Nanobody design against gas vesicle protein K

A lone histidine supplied the only aromatic side chain at the chosen site on bacterial gas vesicle protein K, a helical surface that mixed charged residues with leucine, isoleucine and methionine. The binder was a 115-residue nanobody. All structures and binding outcomes here were predictions, with no affinity measurements behind them.

Target sequence: MQRAARPPRWNADPEEVRRAVLKLVLTLVELIRQLLERQAIRRMEAGTLTDDETESVGLALMRLHETIQDLARDFDISPDELNLDLGPAGKLM

Starting nanobody: QVQLQESGGGLVQAGGSLRLSCAASGSTFRGGFMTWYRQAPGKQREWVATMTFTGTKYYASSVEGRFTLSRDNAKNTVYLQMNSLKPEDTAVYYCNLARFSRAYWGQGTQVTVSS

Predicted starting complex, target first:
Amino acid sequence: MQRAARPPRWNADPEEVRRAVLKLVLTLVELIRQLLERQAIRRMEAGTLTDDETESVGLALMRLHETIQDLARDFDISPDELNLDLGPAGKLM
Amino acid sequence: QVQLQESGGGLVQAGGSLRLSCAASGSTFRGGFMTWYRQAPGKQREWVATMTFTGTKYYASSVEGRFTLSRDNAKNTVYLQMNSLKPEDTAVYYCNLARFSRAYWGQGTQVTVSS
Repeated sequence: MQRAARPPRWNADPEEVRRAVLKLVLTLVELIRQLLERQAIRRMEAGTLTDDETESVGLALMRLHETIQDLARDFDISPDELNLDLGPAGKLM
Repeated sequence: QVQLQESGGGLVQAGGSLRLSCAASGSTFRGGFMTWYRQAPGKQREWVATMTFTGTKYYASSVEGRFTLSRDNAKNTVYLQMNSLKPEDTAVYYCNLARFSRAYWGQGTQVTVSS
């Protein structure tokens, strides 16, 4: 005869919750960065950016990318964990 | 001091191919935003293709499917493979690198496509 055991209680680790929230936030920021990049490319093809503006956009996108990578590293989040592929499956889900 | 040198231009028959190179000295293309432009006589400079610092590639609609970007980080060089060339591709082709707080331009290489 087996004594009935209480089901184990699982408590969320506060650091795991914080990490998950940071991952979600960084994923959203990287999505926004990718959308801005695509917009910048459309403007470059349309010829609506000056040479100075084109250079500034490229530099800003580079700095934003570096900042996102640095923050991910600081919180031990792999860049691959950010799920930034906008392909057919809609990986954001 | 960063300097960019384009090469690989020349005269080619329509339907032919050329490969342009943009070699950098004094800095690397890794971490930069690299763009090819072209300018025909009497026309405004036209965007052709861009490789971002993550390696993502974008092409102008007039060249997509015909032109291909690639990069050799060991040689610090970006290439533009131009296939199925048309007379309207005739221009001086320039490479541009945006890195850190500065942008750098090459001197240009002439591409001439005869019919």

Numbering ran sequentially along each chain, without an antibody scheme. At the start, the binder's CDR1 and CDR2 lay against target E37, I41, G58, L61, M62 and H65, and its CDR3 against target E55 and L59. In the framework, binder R45 formed a salt bridge with target D51, binder W47 covered target I41, M44 and E45, and binder S61 hydrogen-bonded to target E45. In each round a script substituted residues in the working design, the best nanobody up to that point, and the variant was compared with it.

Round 1 combined Y58->H in CDR2 with A98->W in CDR3. The tyrosine had hydrogen-bonded to target E37 and rested on I41, while the alanine touched target L59. Predicted binding was weaker. The variant could not be placed reliably on the target, so a smaller, more polar ring at 58 and excess bulk at 98 both remained possible causes.

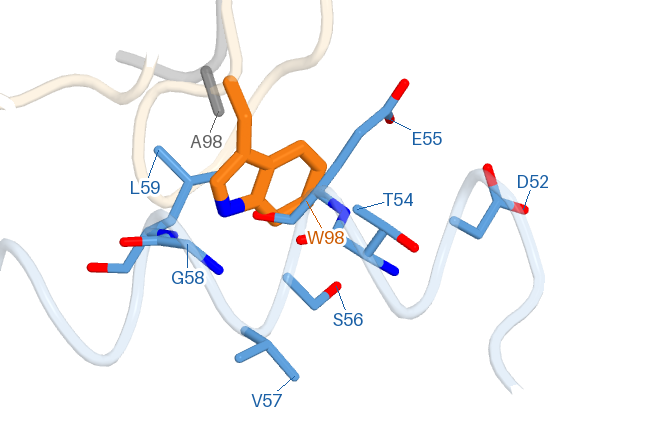
A98->W near target E55, G58 and L59, with the old side chain gray, the new one orange and target residues blue. These views use one predicted model apiece and draw its polar contacts as dashes; the text goes by what most predictions agree on, which may be fewer bonds.

Round 2 made R99->G in CDR3, where the arginine had only grazed target L59 and M62. The modelled interaction got much stronger, and this became the working design. The backbones of binder G99 and F100 now hydrogen-bonded to target E55, which lost its contact with binder A103. Binder F33 also reached target L61, and binder T35 reached target M44. Removing a long, poorly engaged side chain probably let the loop settle closer.

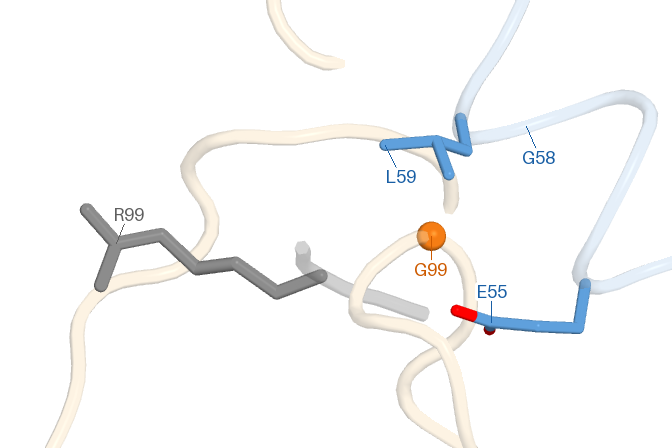
R99->G beside target E55, G58 and L59.

Round 3 paired F53->L in CDR2 with G99->S. The phenylalanine had leaned on target H65, and the glycine backbone had bonded to target E55. The variant was predicted to bind far worse. The leucine touched target M62 and H65, but the serine made no lasting contact and both backbone bonds to E55 vanished. A disturbed CDR3 was the likelier cause, though neither substitution was tested alone.

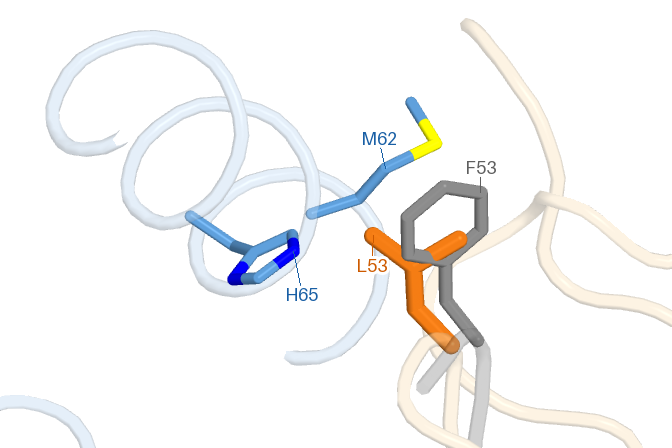
F53->L beside target M62 and H65.

In round 4, G32->A in CDR1 accompanied G99->R. The first glycine had brushed target M62, and the second had bonded to target E55. Predicted binding was sharply reduced. The alanine found no stable partner, the arginine only skimmed target L59, and the loop again lost both backbone bonds to E55. Reversing round 2 may have been enough to explain the loss.

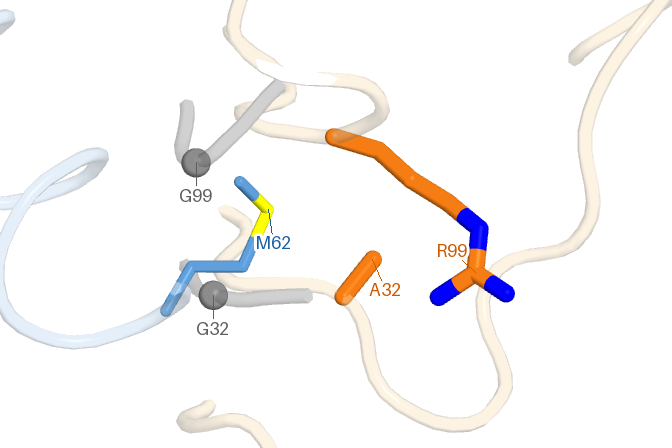
G32->A and G99->R, with target M62.

Round 5 tested F53->D alone, replacing the ring that lay against target H65. Predicted binding was essentially unchanged, and the substitution was not kept. The aspartate sat near the like charge of target E37, and binder T35 slipped off target M44. The ring was apparently dispensable in this setting.

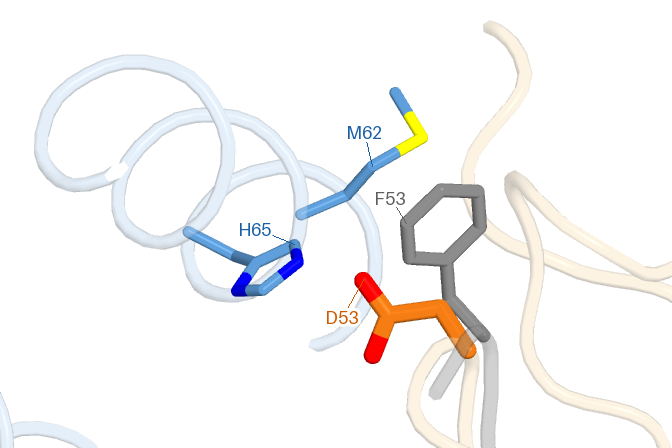
F53->D beside target M62 and H65.

Round 6 took F53->D together with A98->V. The phenylalanine had touched target H65, while the alanine had made only faint contact with target T54 and E55. The pair was computed to be favorable and entered the working design. The valine fitted against target E55, G58 and L59, and the aspartate touched target M62 while staying near E37. The backbone of binder A103 took over hydrogen bonding to target E55 from G99 and F100. Since the aspartate alone had been neutral, the gain probably came from valine filling the space over target G58, which has no side chain.

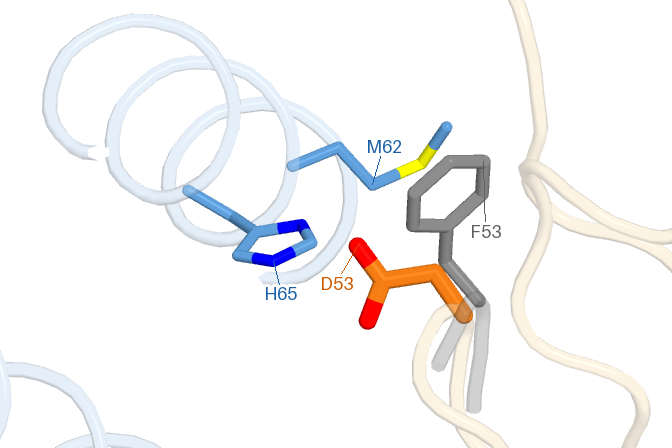
F53->D with target M62 and H65.

Round 7 introduced D53->R and, in CDR3, S101->I. The aspartate had touched target M62 near E37, and the serine had grazed target E55 and L59. The modelled interaction got much weaker. Yet the arginine formed a salt bridge with target E66, which binder F100 also reached, while the isoleucine merely brushed target L59 and R63. These contacts did not explain the decline.

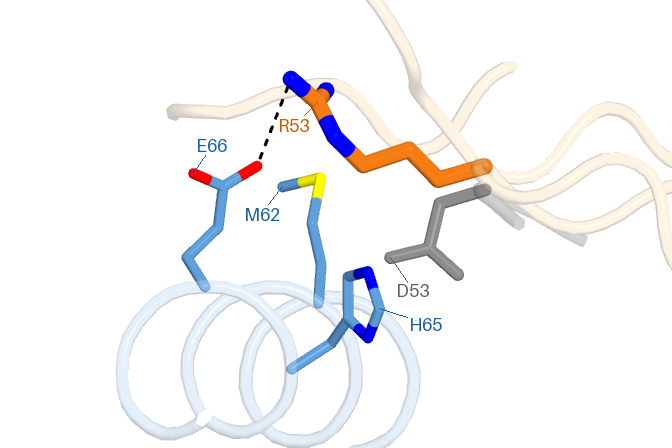
D53->R beside target M62, H65 and E66.

Round 8 shortened two side chains with Y58->G and S101->A. The tyrosine had spanned target E37, R38 and I41 and hydrogen-bonded to E37, whereas the serine had scarcely met target E55 and L59. This was computed to be highly unfavorable. No dependable binding geometry emerged. Losing the broad aromatic surface seemed the more plausible cause, although it was not isolated.

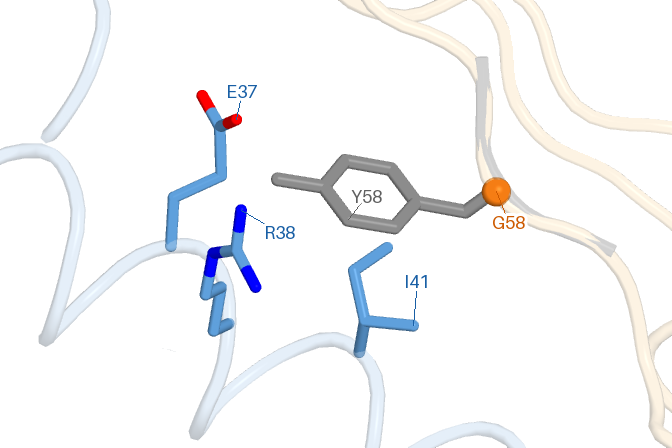
Y58->G near target E37, R38 and I41.

Round 9 made the single substitution T52->Y in CDR2, where the threonine had rested on target E37. Predicted binding was far weaker. The tyrosine touched target E37 and I41, but binder D53 moved away from target M62 and E37, and binder V98 lost target E55. The large ring probably displaced its neighbors from a position better suited to a compact residue.

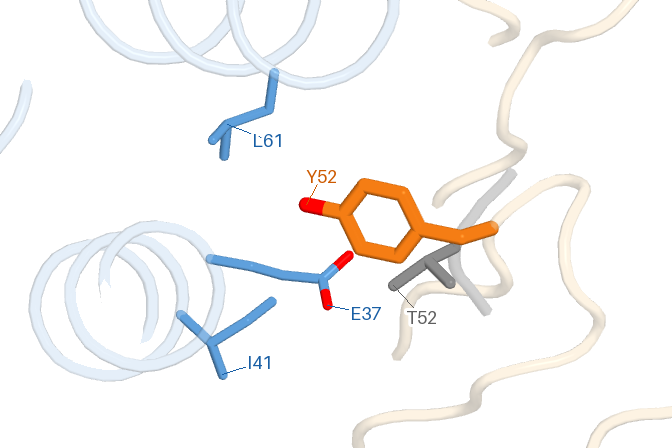
T52->Y among target E37, I41 and L61.

Round 10 joined D53->H to Y58->F. The aspartate had lain on target M62 near E37, and the tyrosine had covered target E37, R38 and I41, with a hydrogen bond to E37. The variant was predicted to bind much worse. The histidine contacted target L61, M62 and H65, and the phenylalanine kept the tyrosine's packing without its hydrogen bond. That missing bond might have contributed, but the two effects could not be separated.

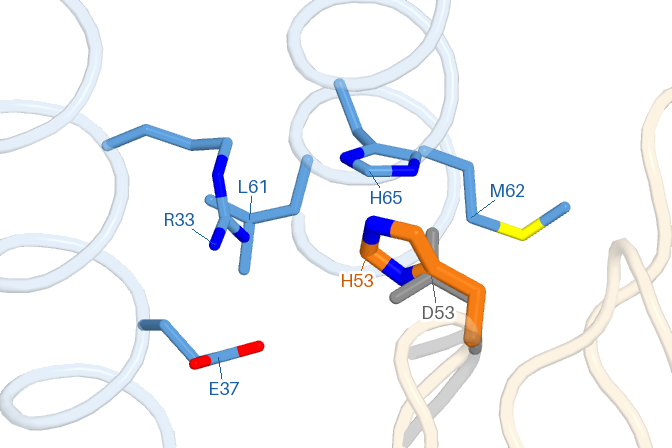
D53->H among target E37, L61, M62 and H65.

In round 11, V98->A and G99->R were applied together. The valine had sat against target E55, G58 and L59, and the glycine had lightly touched target L59 and M62. Predicted binding was greatly reduced. The alanine only skimmed target E55, L59 and M62, while the arginine lay on M62. Both substitutions undid earlier gains, probably loosening the fit of CDR3 against the helix.

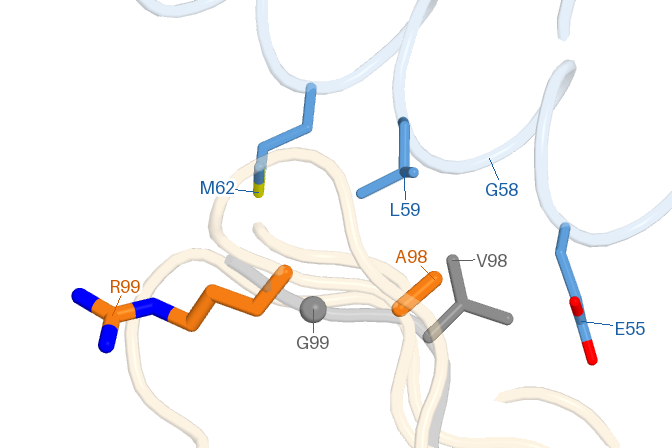
V98->A and G99->R beside target E55, G58, L59 and M62.

Round 12 changed CDR3 with G99->Y and R102->L. The glycine had been in marginal contact with target L59 and M62, and the arginine with target E55. The modelled interaction got weaker. The tyrosine merely grazed the same two residues and the leucine grazed target L59, so the added hydrophobic surface seemed to find little to bury itself against.

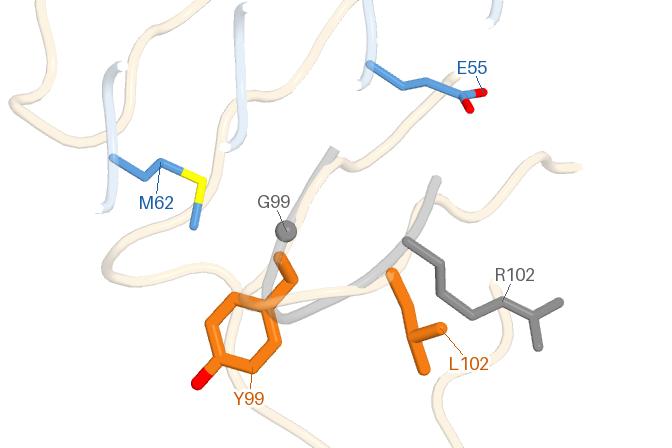
G99->Y and R102->L with target E55 and M62.

Round 13 coupled G32->S with Y58->R. The glycine had brushed target M62, and the tyrosine had bonded to target E37 while lying across R38 and I41. Predicted binding was much weaker, and the complex had no trustworthy arrangement. Arginine could in principle pair with target E37, but it may have been repelled by R38 and made a poor cover for I41. The serine's share was unknown.

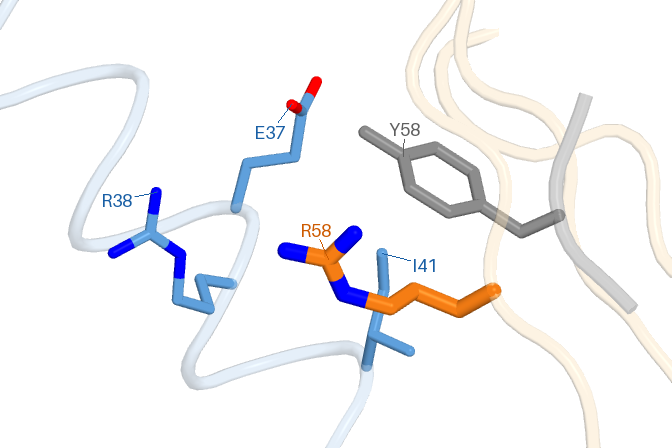
Y58->R near target E37, R38 and I41.

Round 14 tried T35->Q in CDR1 with D53->F. The threonine had hardly touched target M44, and the aspartate had rested on target M62 near E37. The combination was computed to be unfavorable. The glutamine made only glancing contact with target M44 and T54. The phenylalanine spread over target L61, M62 and H65, but binder T54 lost H65, suggesting that the ring had displaced an existing contact.

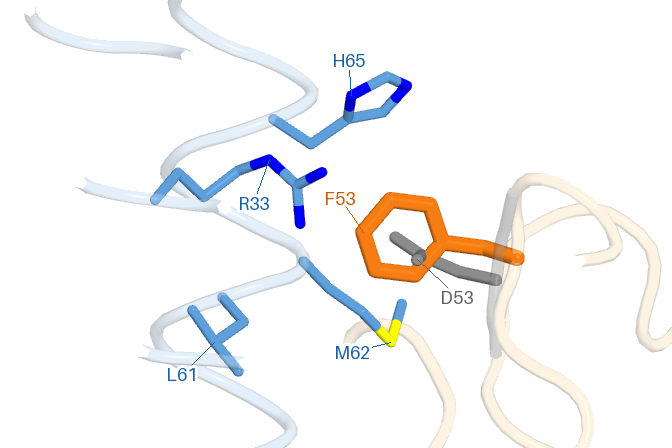
D53->F among target R33, L61, M62 and H65.

Round 15 enlarged adjacent residues with V98->I and G99->L. The valine had contacted target E55, G58 and L59, and the glycine had skimmed target L59 and M62. Predicted binding was about the same, so the working design stayed. The isoleucine touched target T54, E55 and L59, while the leucine remained as loosely engaged as the glycine. Position 98 apparently accepted either branched side chain, and glycine was not strictly required at 99 in this pairing.

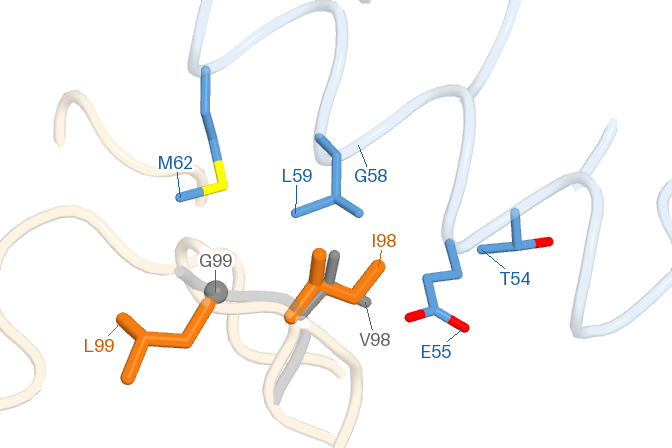
V98->I and G99->L beside target T54, E55, G58, L59 and M62.

Round 16 comprised F33->I in CDR1 and Y58->K. The phenylalanine had covered target G58, L61 and M62, and the tyrosine had covered target E37, R38 and I41 while bonding to E37. The variant was predicted to bind far worse. Its placement on the target was uncertain, plausibly because two flat contact surfaces had been removed at once.

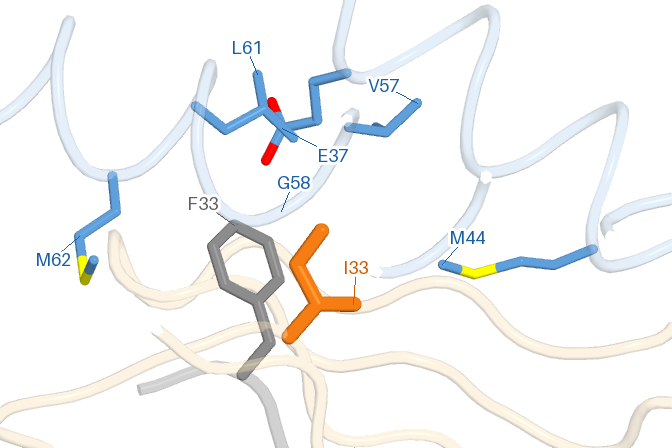
F33->I among target M44, G58, L61 and M62.

Round 17 brought together D53->F and Y58->F. The aspartate had touched target M62 near E37, and the tyrosine had hydrogen-bonded to target E37 and lain on R38 and I41. The modelled interaction got far weaker. Binder F53 reached target L61, M62 and H65, and binder F100 reached target E66, but binder F58 held only target R38 and I41. Binder T54 lost target H65 and binder V98 lost target E55, hinting that the interface had shifted.

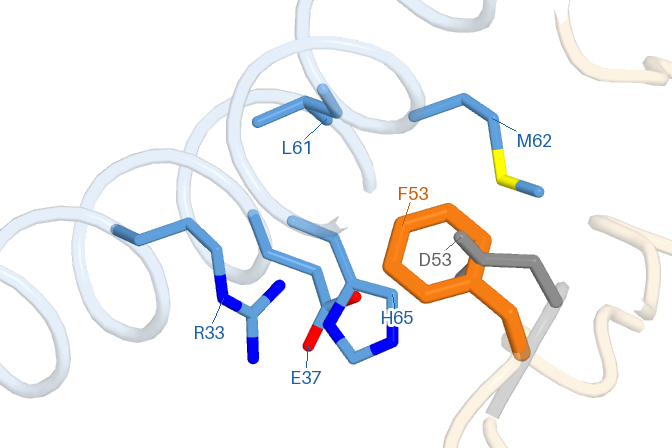
D53->F beside target E37, L61, M62 and H65.

Round 18 combined Y58->F with R102->G. The tyrosine had packed against target E37, R38 and I41 and bonded to E37, while the arginine had only brushed target E55. Predicted binding was improved, and both substitutions were kept. The phenylalanine retained all three packing partners, the glycine still brushed target E55, and binder F100 gained target L59, M62 and R63. Removing the arginine may have freed CDR3 to seat that ring, though neither substitution was isolated. The tyrosine's hydroxyl was evidently dispensable here.

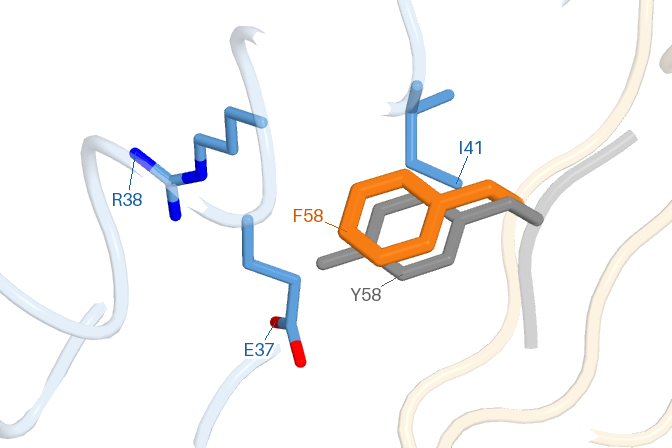
Y58->F beside target E37, R38 and I41.

That variant was the best overall, carrying F53->D, Y58->F, A98->V, R99->G and R102->G. It was predicted to bind far better than the starting nanobody, and its modelled interface was a confident one.

Final nanobody: QVQLQESGGGLVQAGGSLRLSCAASGSTFRGGFMTWYRQAPGKQREWVATMTDTGTKFYASSVEGRFTLSRDNAKNTVYLQMNSLKPEDTAVYYCNLVGFSGAYWGQGTQVTVSS

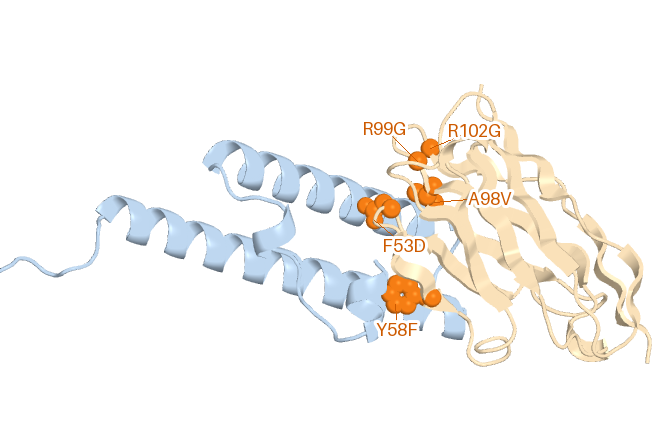
The final complex, with the target pale blue, the binder pale orange and the side chains changed from the start as orange spheres.

Overall, the predictions favored aromatic cover on the target's hydrophobic patches: binder F33 on target G58, L61 and M62, binder F58 on target E37, R38 and I41, and binder F100 on target L59, M62, R63 and E66. The framework contacts of binder R45, W47 and S61 with target D51, I41, M44 and E45 persisted, but were never varied. In CDR3, the predictions favored valine or isoleucine at 98, glycine over arginine at 99 and, alongside F58, glycine at 102, with the loop backbone close enough to hydrogen-bond to target E55. In CDR2, they favored a compact threonine at 52 and accepted aspartate at 53 despite nearby target E37.

The predictions argued against tyrosine at binder position 52 and arginine at 99. Histidine, glycine, arginine or lysine at 58, and larger replacements for D53, also accompanied weaker predicted binding, though always with a second substitution. A close overall fit appeared to matter more than any added salt bridge or extra side-chain contact.